# Binding an arginine-rich face of a plasmid stabilization protein

Arginine poses two chemical problems at once. Its tip is positively charged and seeks water or an oxygen partner, while its long stem can lie against hydrocarbon. The target here, a bacterial plasmid stabilization protein, presents several arginines around a nonpolar patch, and a 67-residue helical minibinder has to accommodate that mixture.

Target sequence: MARHKLEISRTAERQLRKLPADDRRRVARAMVALGDEPHPPGSRKLTGYDDVFRVRVGVYRIIYSVASRTLVIIILKIGHRKDIYR

Starting binder: SEADRALRRFERRLRPLARTPRARRVLRSAVREFALVAGTPGSSAPLREYYALLLRIALGSIREANQ

The predicted pose of the binder on its target:
Amino acid sequence: MARHKLEISRTAERQLRKLPADDRRRVARAMVALGDEPHPPGSRKLTGYDDVFRVRVGVYRIIYSVASRTLVIIILKIGHRKDIYR
Amino acid sequence: SEADRALRRFERRLRPLARTPRARRVLRSAVREFALVAGTPGSSAPLREYYALLLRIALGSIREANQ
């Protein structure tokens, strides 16, 4: 089974750095797992975008893009579910 | 052990970059965080990507704390 390569935007990297350590580990683990399963249970496509999805990890949401042709996932944003629930 | 070697490599790569007391505190926190996950068995691609992500995050945090 082909794994998608994980990339992270500068925005998402900064957001990840600011999380409490326990939360950062949980989110980072979920991000890496997307490489093997880009559409895990509970992931949803963002309205208005073809290749952009969201997945919940605790109180946080990861926004990411999936390029199936090139097997790349880009982590675009990470934020508190309340703050980016739009 | 492999986990111990990975942890020593992680610290060795970051230690010279932490030039301020604040950055050294960030380094210690990053090493502690890495140690919690370094005991994961195997050397699979997902695990290697996880280690690389942690290193990248630690580098950014150290650079920010040096300022």

All structures and binding outcomes described here come from computation, not measurement.

In the starting model, the binder's third helix lays Y50, L53 and I57 across a patch formed by target I8, L16, A28, M31 and V32. Binder E33, E49 and E64 form salt bridges with target R24, R3 and R17 respectively, and binder R56 pairs with target E13. Each round makes one or more replacements in the baseline, the best binder up to that point, and is judged against it.

## The nonpolar patch and target R24

Round 1 changes I to Y at position 57, and the variant underperforms in silico. The isoleucine rests against target L16 and R17, whereas the tyrosine version has no reliably predicted binding arrangement. A large ring may be a poor fit for this space, and I57 stays.

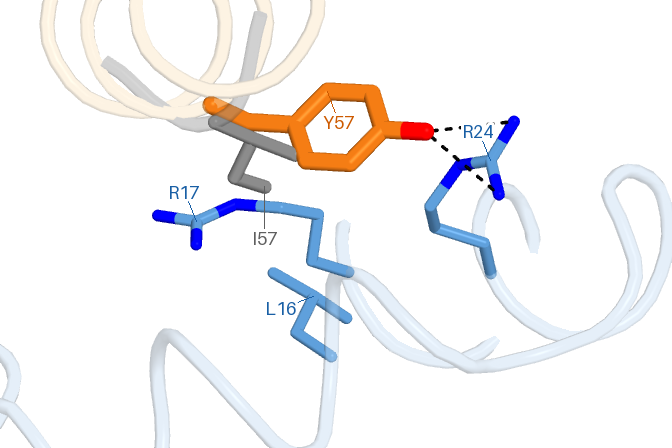
I to Y at position 57, with the old side chain in gray, the new one in orange, and target L16, R17 and R24 in blue. Here and below, any dashes link polar atoms that lie close in one sampled model; the discussion ignores those that don't recur across predictions.

Round 2, E to Q at position 33 in the second helix, is disfavored by the calculation. The glutamate pairs with target R24 and leans on target R25, but with glutamine the binder's placement becomes uncertain. The two side chains are nearly the same shape, so the lost negative charge is the likely cause.

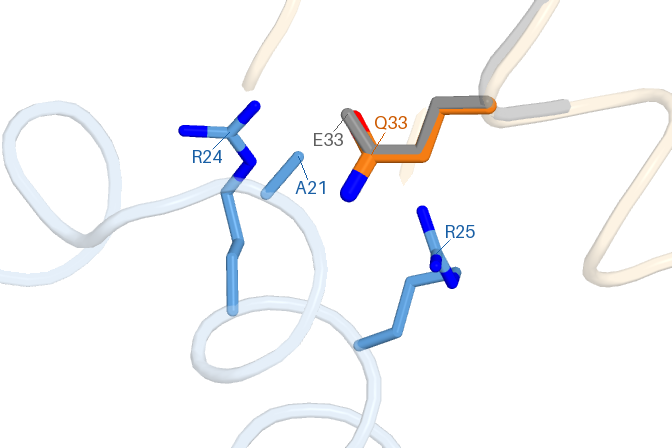
E to Q at position 33, overlaid on the earlier design's pose, beside target A21, R24 and R25.

## Along target R25, R29 and R3

Round 3 combines V to L at position 37 with T to E at position 40, and the pair outperforms the baseline in silico. In the second helix, valine only grazes target R25, while the longer leucine settles against it. In the following loop, threonine has no consistent partner, while glutamate forms a salt bridge with target R29.

Some packing by binder E33, Y50 and L53 is lost along the way. Either replacement could account for the net gain, and both carry forward.

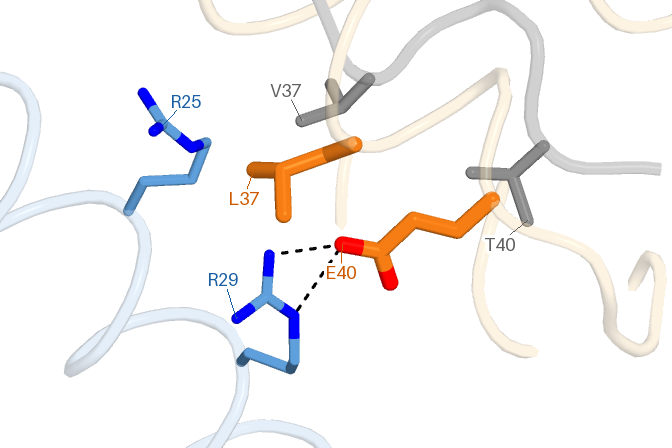
V to L at position 37 and T to E at position 40, with target R25 and R29.

In round 4, E to D at position 49 in the third helix is expected to help. Aspartate, one carbon shorter, keeps the salt bridge to target R3 and the contact with target V32, but no longer lies along the arginine. The contacts do not show why this is better, though a shorter chain may give up less freedom on pairing. D49 joins the baseline.

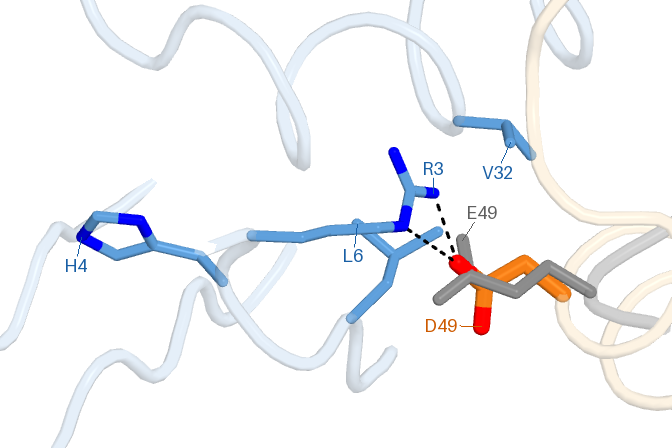
E to D at position 49, near target R3, H4, L6 and V32.

## The third helix and its neighbors

Round 5 makes three replacements: E to L at position 40, R to N at position 56 and I to V at position 57. The calculation strongly disfavors the set and finds no dependable complex.

In the baseline, binder E40 pairs with target R29, while binder R56 pairs with target E13 and hydrogen-bonds to the backbone of target I8. Neutral side chains cannot keep those salt bridges, and valine also shortens the side chain facing target L16. The three effects cannot be separated here.

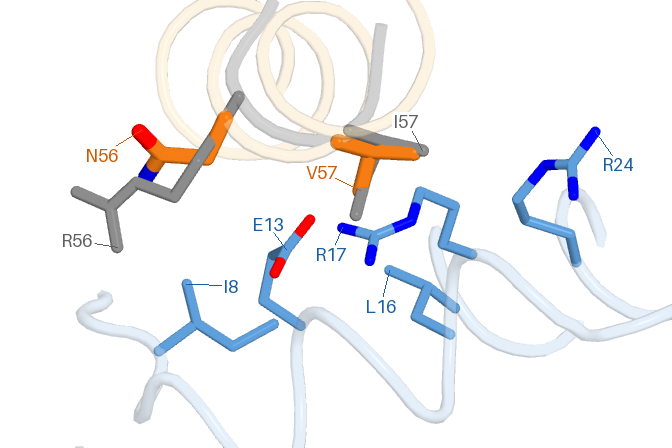
I to V at position 57 and R to N at position 56, with target I8, E13, L16 and R17.

Round 6 pairs A to S at position 45 with G to L at position 60, a combination expected to hurt. Serine loses the alanine's contact with target V32, while leucine presses on target R17, which glycine hardly reaches. Binder R56 also loses its hydrogen bond to the target I8 backbone, suggesting that the helix sits differently. The baseline stands.

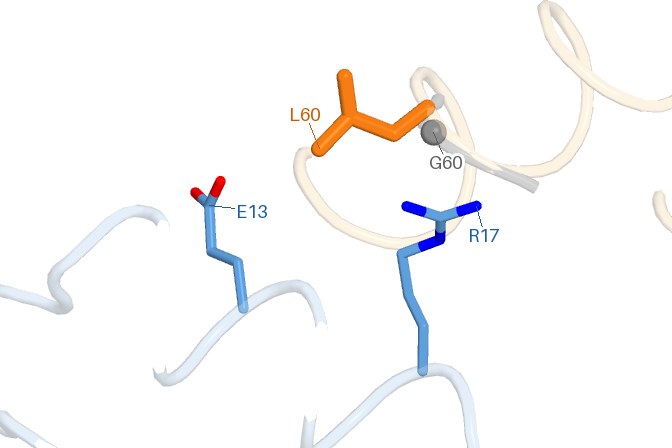
G to L at position 60, beside target E13 and R17.

With E to W at position 40 and D to L at position 49, round 7 underperforms by a wide margin in silico. The two acids form salt bridges to target R29 and R3, and the variant cannot be placed with confidence. Nonpolar groups can lie along an arginine but cannot balance its charge, which plausibly explains the result.

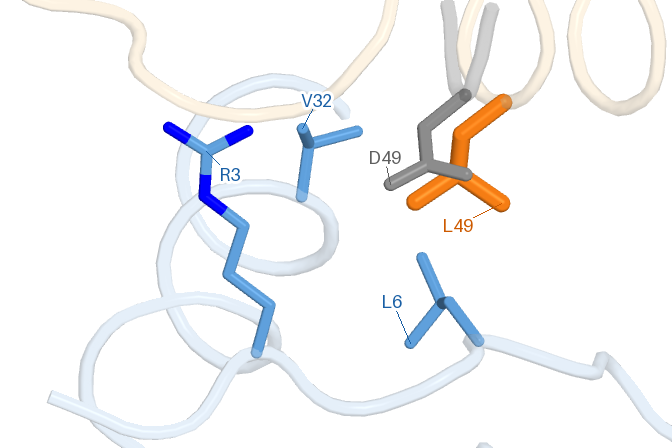
D to L at position 49, with target R3, L6 and V32.

Round 8 tries L to G at position 37 with I to F at position 57 and is heavily disfavored by the calculation. No trustworthy bound structure emerges. Glycine removes the side chain resting on target R25 and may loosen the second helix, while phenylalanine brings a rigid ring to the spot where isoleucine meets target E13, L16 and R17. Either could be responsible.

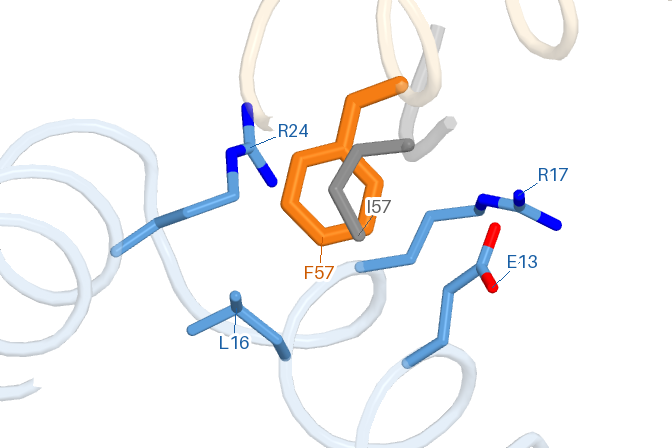
I to F at position 57, among target E13, L16, R17 and R24.

Round 9, E to Q at position 33 plus D to I at position 49, is expected to hurt greatly. These replacements remove the charges that pair with target R24 and R3, and the binding geometry is left unresolved. Q33 already underperforms alone, so the isoleucine's share of the damage is uncertain.

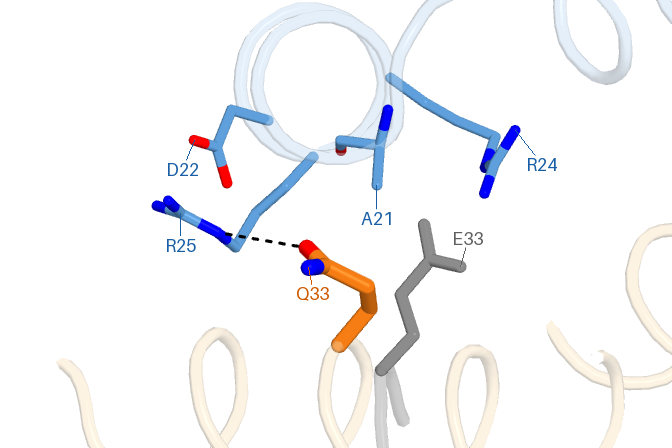
E to Q at position 33, near target A21, D22, R24 and R25.

## Beside target L16 and R17

Round 10 changes I to Q at position 57 and G to Y at position 60, and the variant falls far below the baseline in silico. Glutamine puts a polar amide where isoleucine covers target L16, and tyrosine adds bulk where glycine just brushes target R17. Both are plausible liabilities, but the modelled complex is too uncertain to show their contacts.

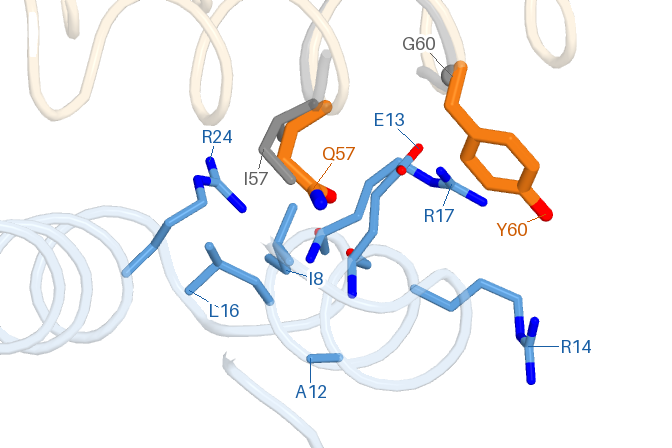
I to Q at position 57 and G to Y at position 60, overlaid on the earlier design's pose, with target E13, L16 and R17.

Round 11 tests I to W at position 57 alone, and the calculation strongly disfavors it. Tryptophan still touches target R17 and reaches target R24, but gives up the isoleucine's contacts with target E13 and L16. Together with round 1, this suggests that the site suits a compact aliphatic group better than a broad ring. The baseline is still the design from round 4.

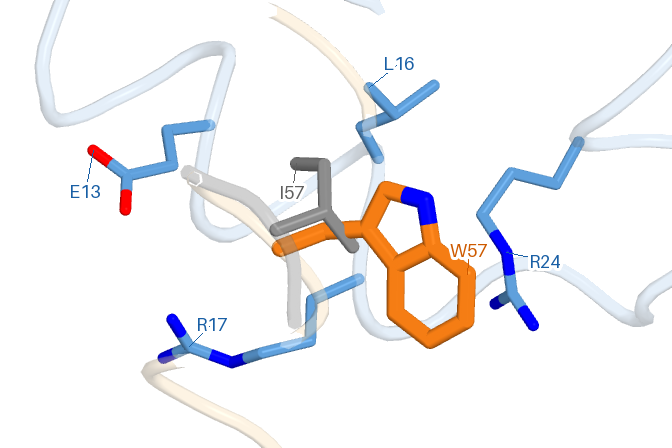
I to W at position 57, with target E13, L16, R17 and R24.

## From the start of the third helix to its middle

In round 12, P to A at position 46 outperforms the baseline by a large margin in silico. Proline sits against target R3, whereas alanine only skims target R3 and V32. Elsewhere, binder L37 gains contact with target R29.

The local contacts hardly explain so large a gain. Alanine suits helices and lacks proline's backbone ring, so it may let this end of the helix settle more comfortably. A46 is kept.

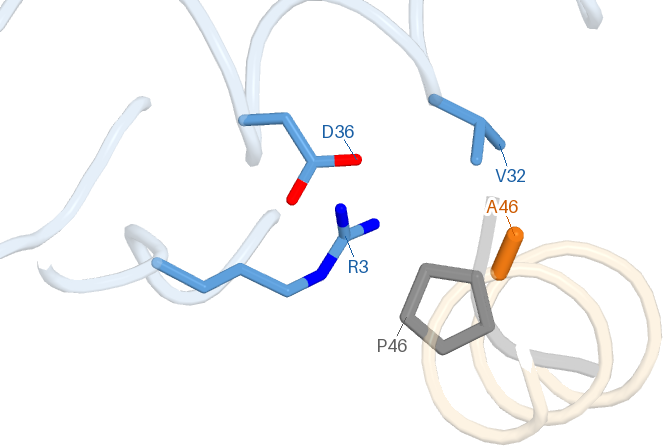
P to A at position 46, near target R3, V32 and D36.

Round 13 brings E to T at position 40, L to M at position 54 and I to V at position 57, a set favored by the calculation. Threonine trades the salt bridge with target R29 for a hydrogen bond. Methionine lightly touches target R24, where leucine has no lasting contact, and valine keeps target L16 and R17 while letting go of target E13.

The second helix also fits more closely, with binder E33 against target R24 and R25 and binder L37 reaching target A28, although binder A45 eases away from target R3. No single replacement can take the credit, and all three enter the baseline.

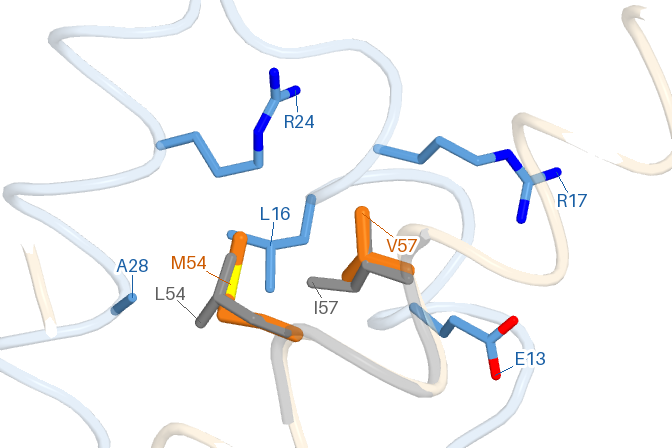
I to V at position 57 and L to M at position 54, with target E13, L16, R17, R24 and A28.

## Around the arginine rim

Round 14 isolates G to Y at position 60, which is expected to hurt severely. Unlike glycine, the ring lies firmly against target R17. However, binder S61 and E64 lose their hold on that arginine, including the salt bridge, and binder V57 leaves target L16. The new contact appears to displace more useful ones, so G60 remains.

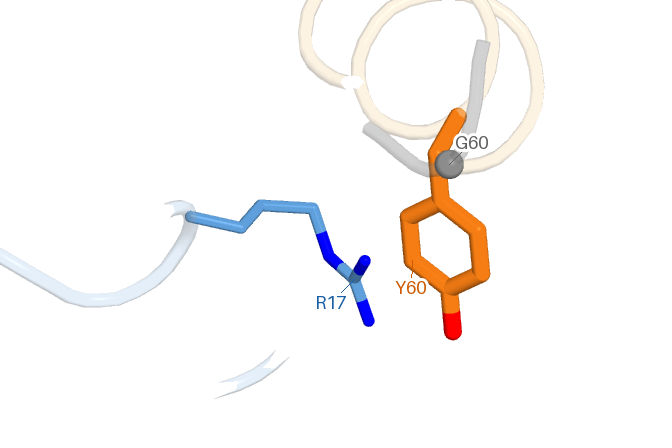
G to Y at position 60, beside target R17.

Round 15 couples E to W at position 33 with M to V at position 54 and underperforms badly in silico. The variant has no convincing docked arrangement. Tryptophan cannot reproduce the glutamate's salt bridge to target R24, a loss that would fit the results with Q33. Valine replaces a methionine that makes little contact, but it is less suited to a helix and may contribute too.

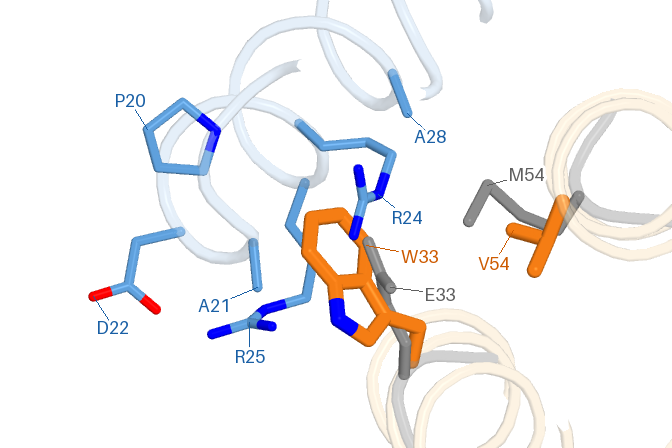
E to W at position 33 and M to V at position 54, overlaid on the earlier design's pose, with target R24, R25 and A28.

Round 16 introduces L to D at position 37, T to Y at position 40 and A to W at position 45, and the calculation strongly disfavors the trio. Aspartate forms salt bridges with target R25 and R29 but lacks the leucine's contact with target A28. Tyrosine lies against target R29 in place of the threonine's hydrogen bond, and tryptophan covers target R3, which alanine only grazes.

Elsewhere, binder Y50 shifts from target R29 to target A28, and binder M54 takes over from E33 in packing against target R24. The contacts do not single out a cause, but extra salt bridges evidently do not guarantee better predicted binding. The baseline is unchanged.

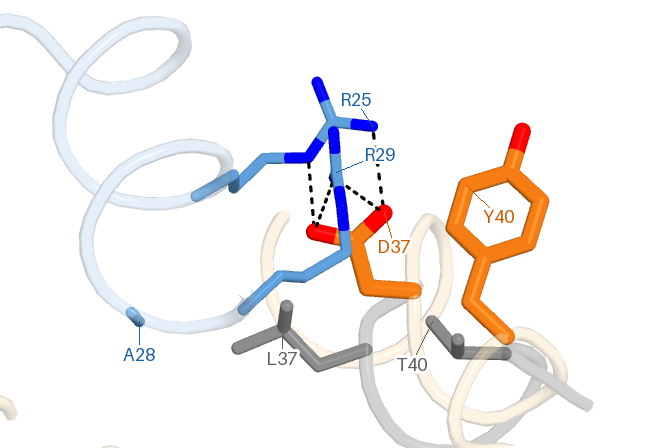
L to D at position 37 and T to Y at position 40, with target R25, A28 and R29.

## The interface as a whole

The best design is the baseline from round 13, which far outperforms the start in silico and has a confidently predicted interface. It differs from the start by L37, A46, D49, M54 and V57.

Final binder: SEADRALRRFERRLRPLARTPRARRVLRSAVREFALLAGTPGSSAALRDYYALMLRVALGSIREANQ

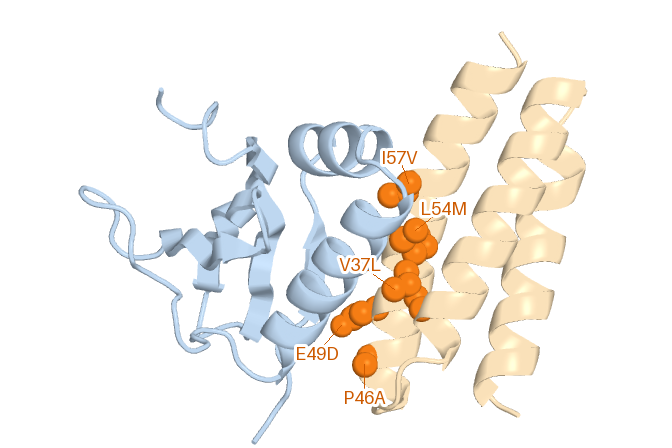
The whole final complex, with the target in pale blue, the binder in pale orange and side chains that differ from the start as orange spheres.

The predictions favor a nonpolar center surrounded by matched charges. Binder L53 covers target I8, L16, A28 and M31, flanked by binder Y50 and a compact valine or isoleucine at position 57. Binder leucines 36 and 37 lie along target R25. Around them, acids at binder positions 33, 49 and 64 meet target R24, R3 and R17, with aspartate preferred at 49, and binder R56 meets target E13.

The calculation also favors alanine over proline at position 46, and the better designs offer target R29 a threonine or glutamate from position 40. It argues against neutralizing the paired acids at 33 and 49, putting an aromatic ring at 57, or adding bulk at 60, where glycine seems to leave target R17 room to meet binder S61 and E64.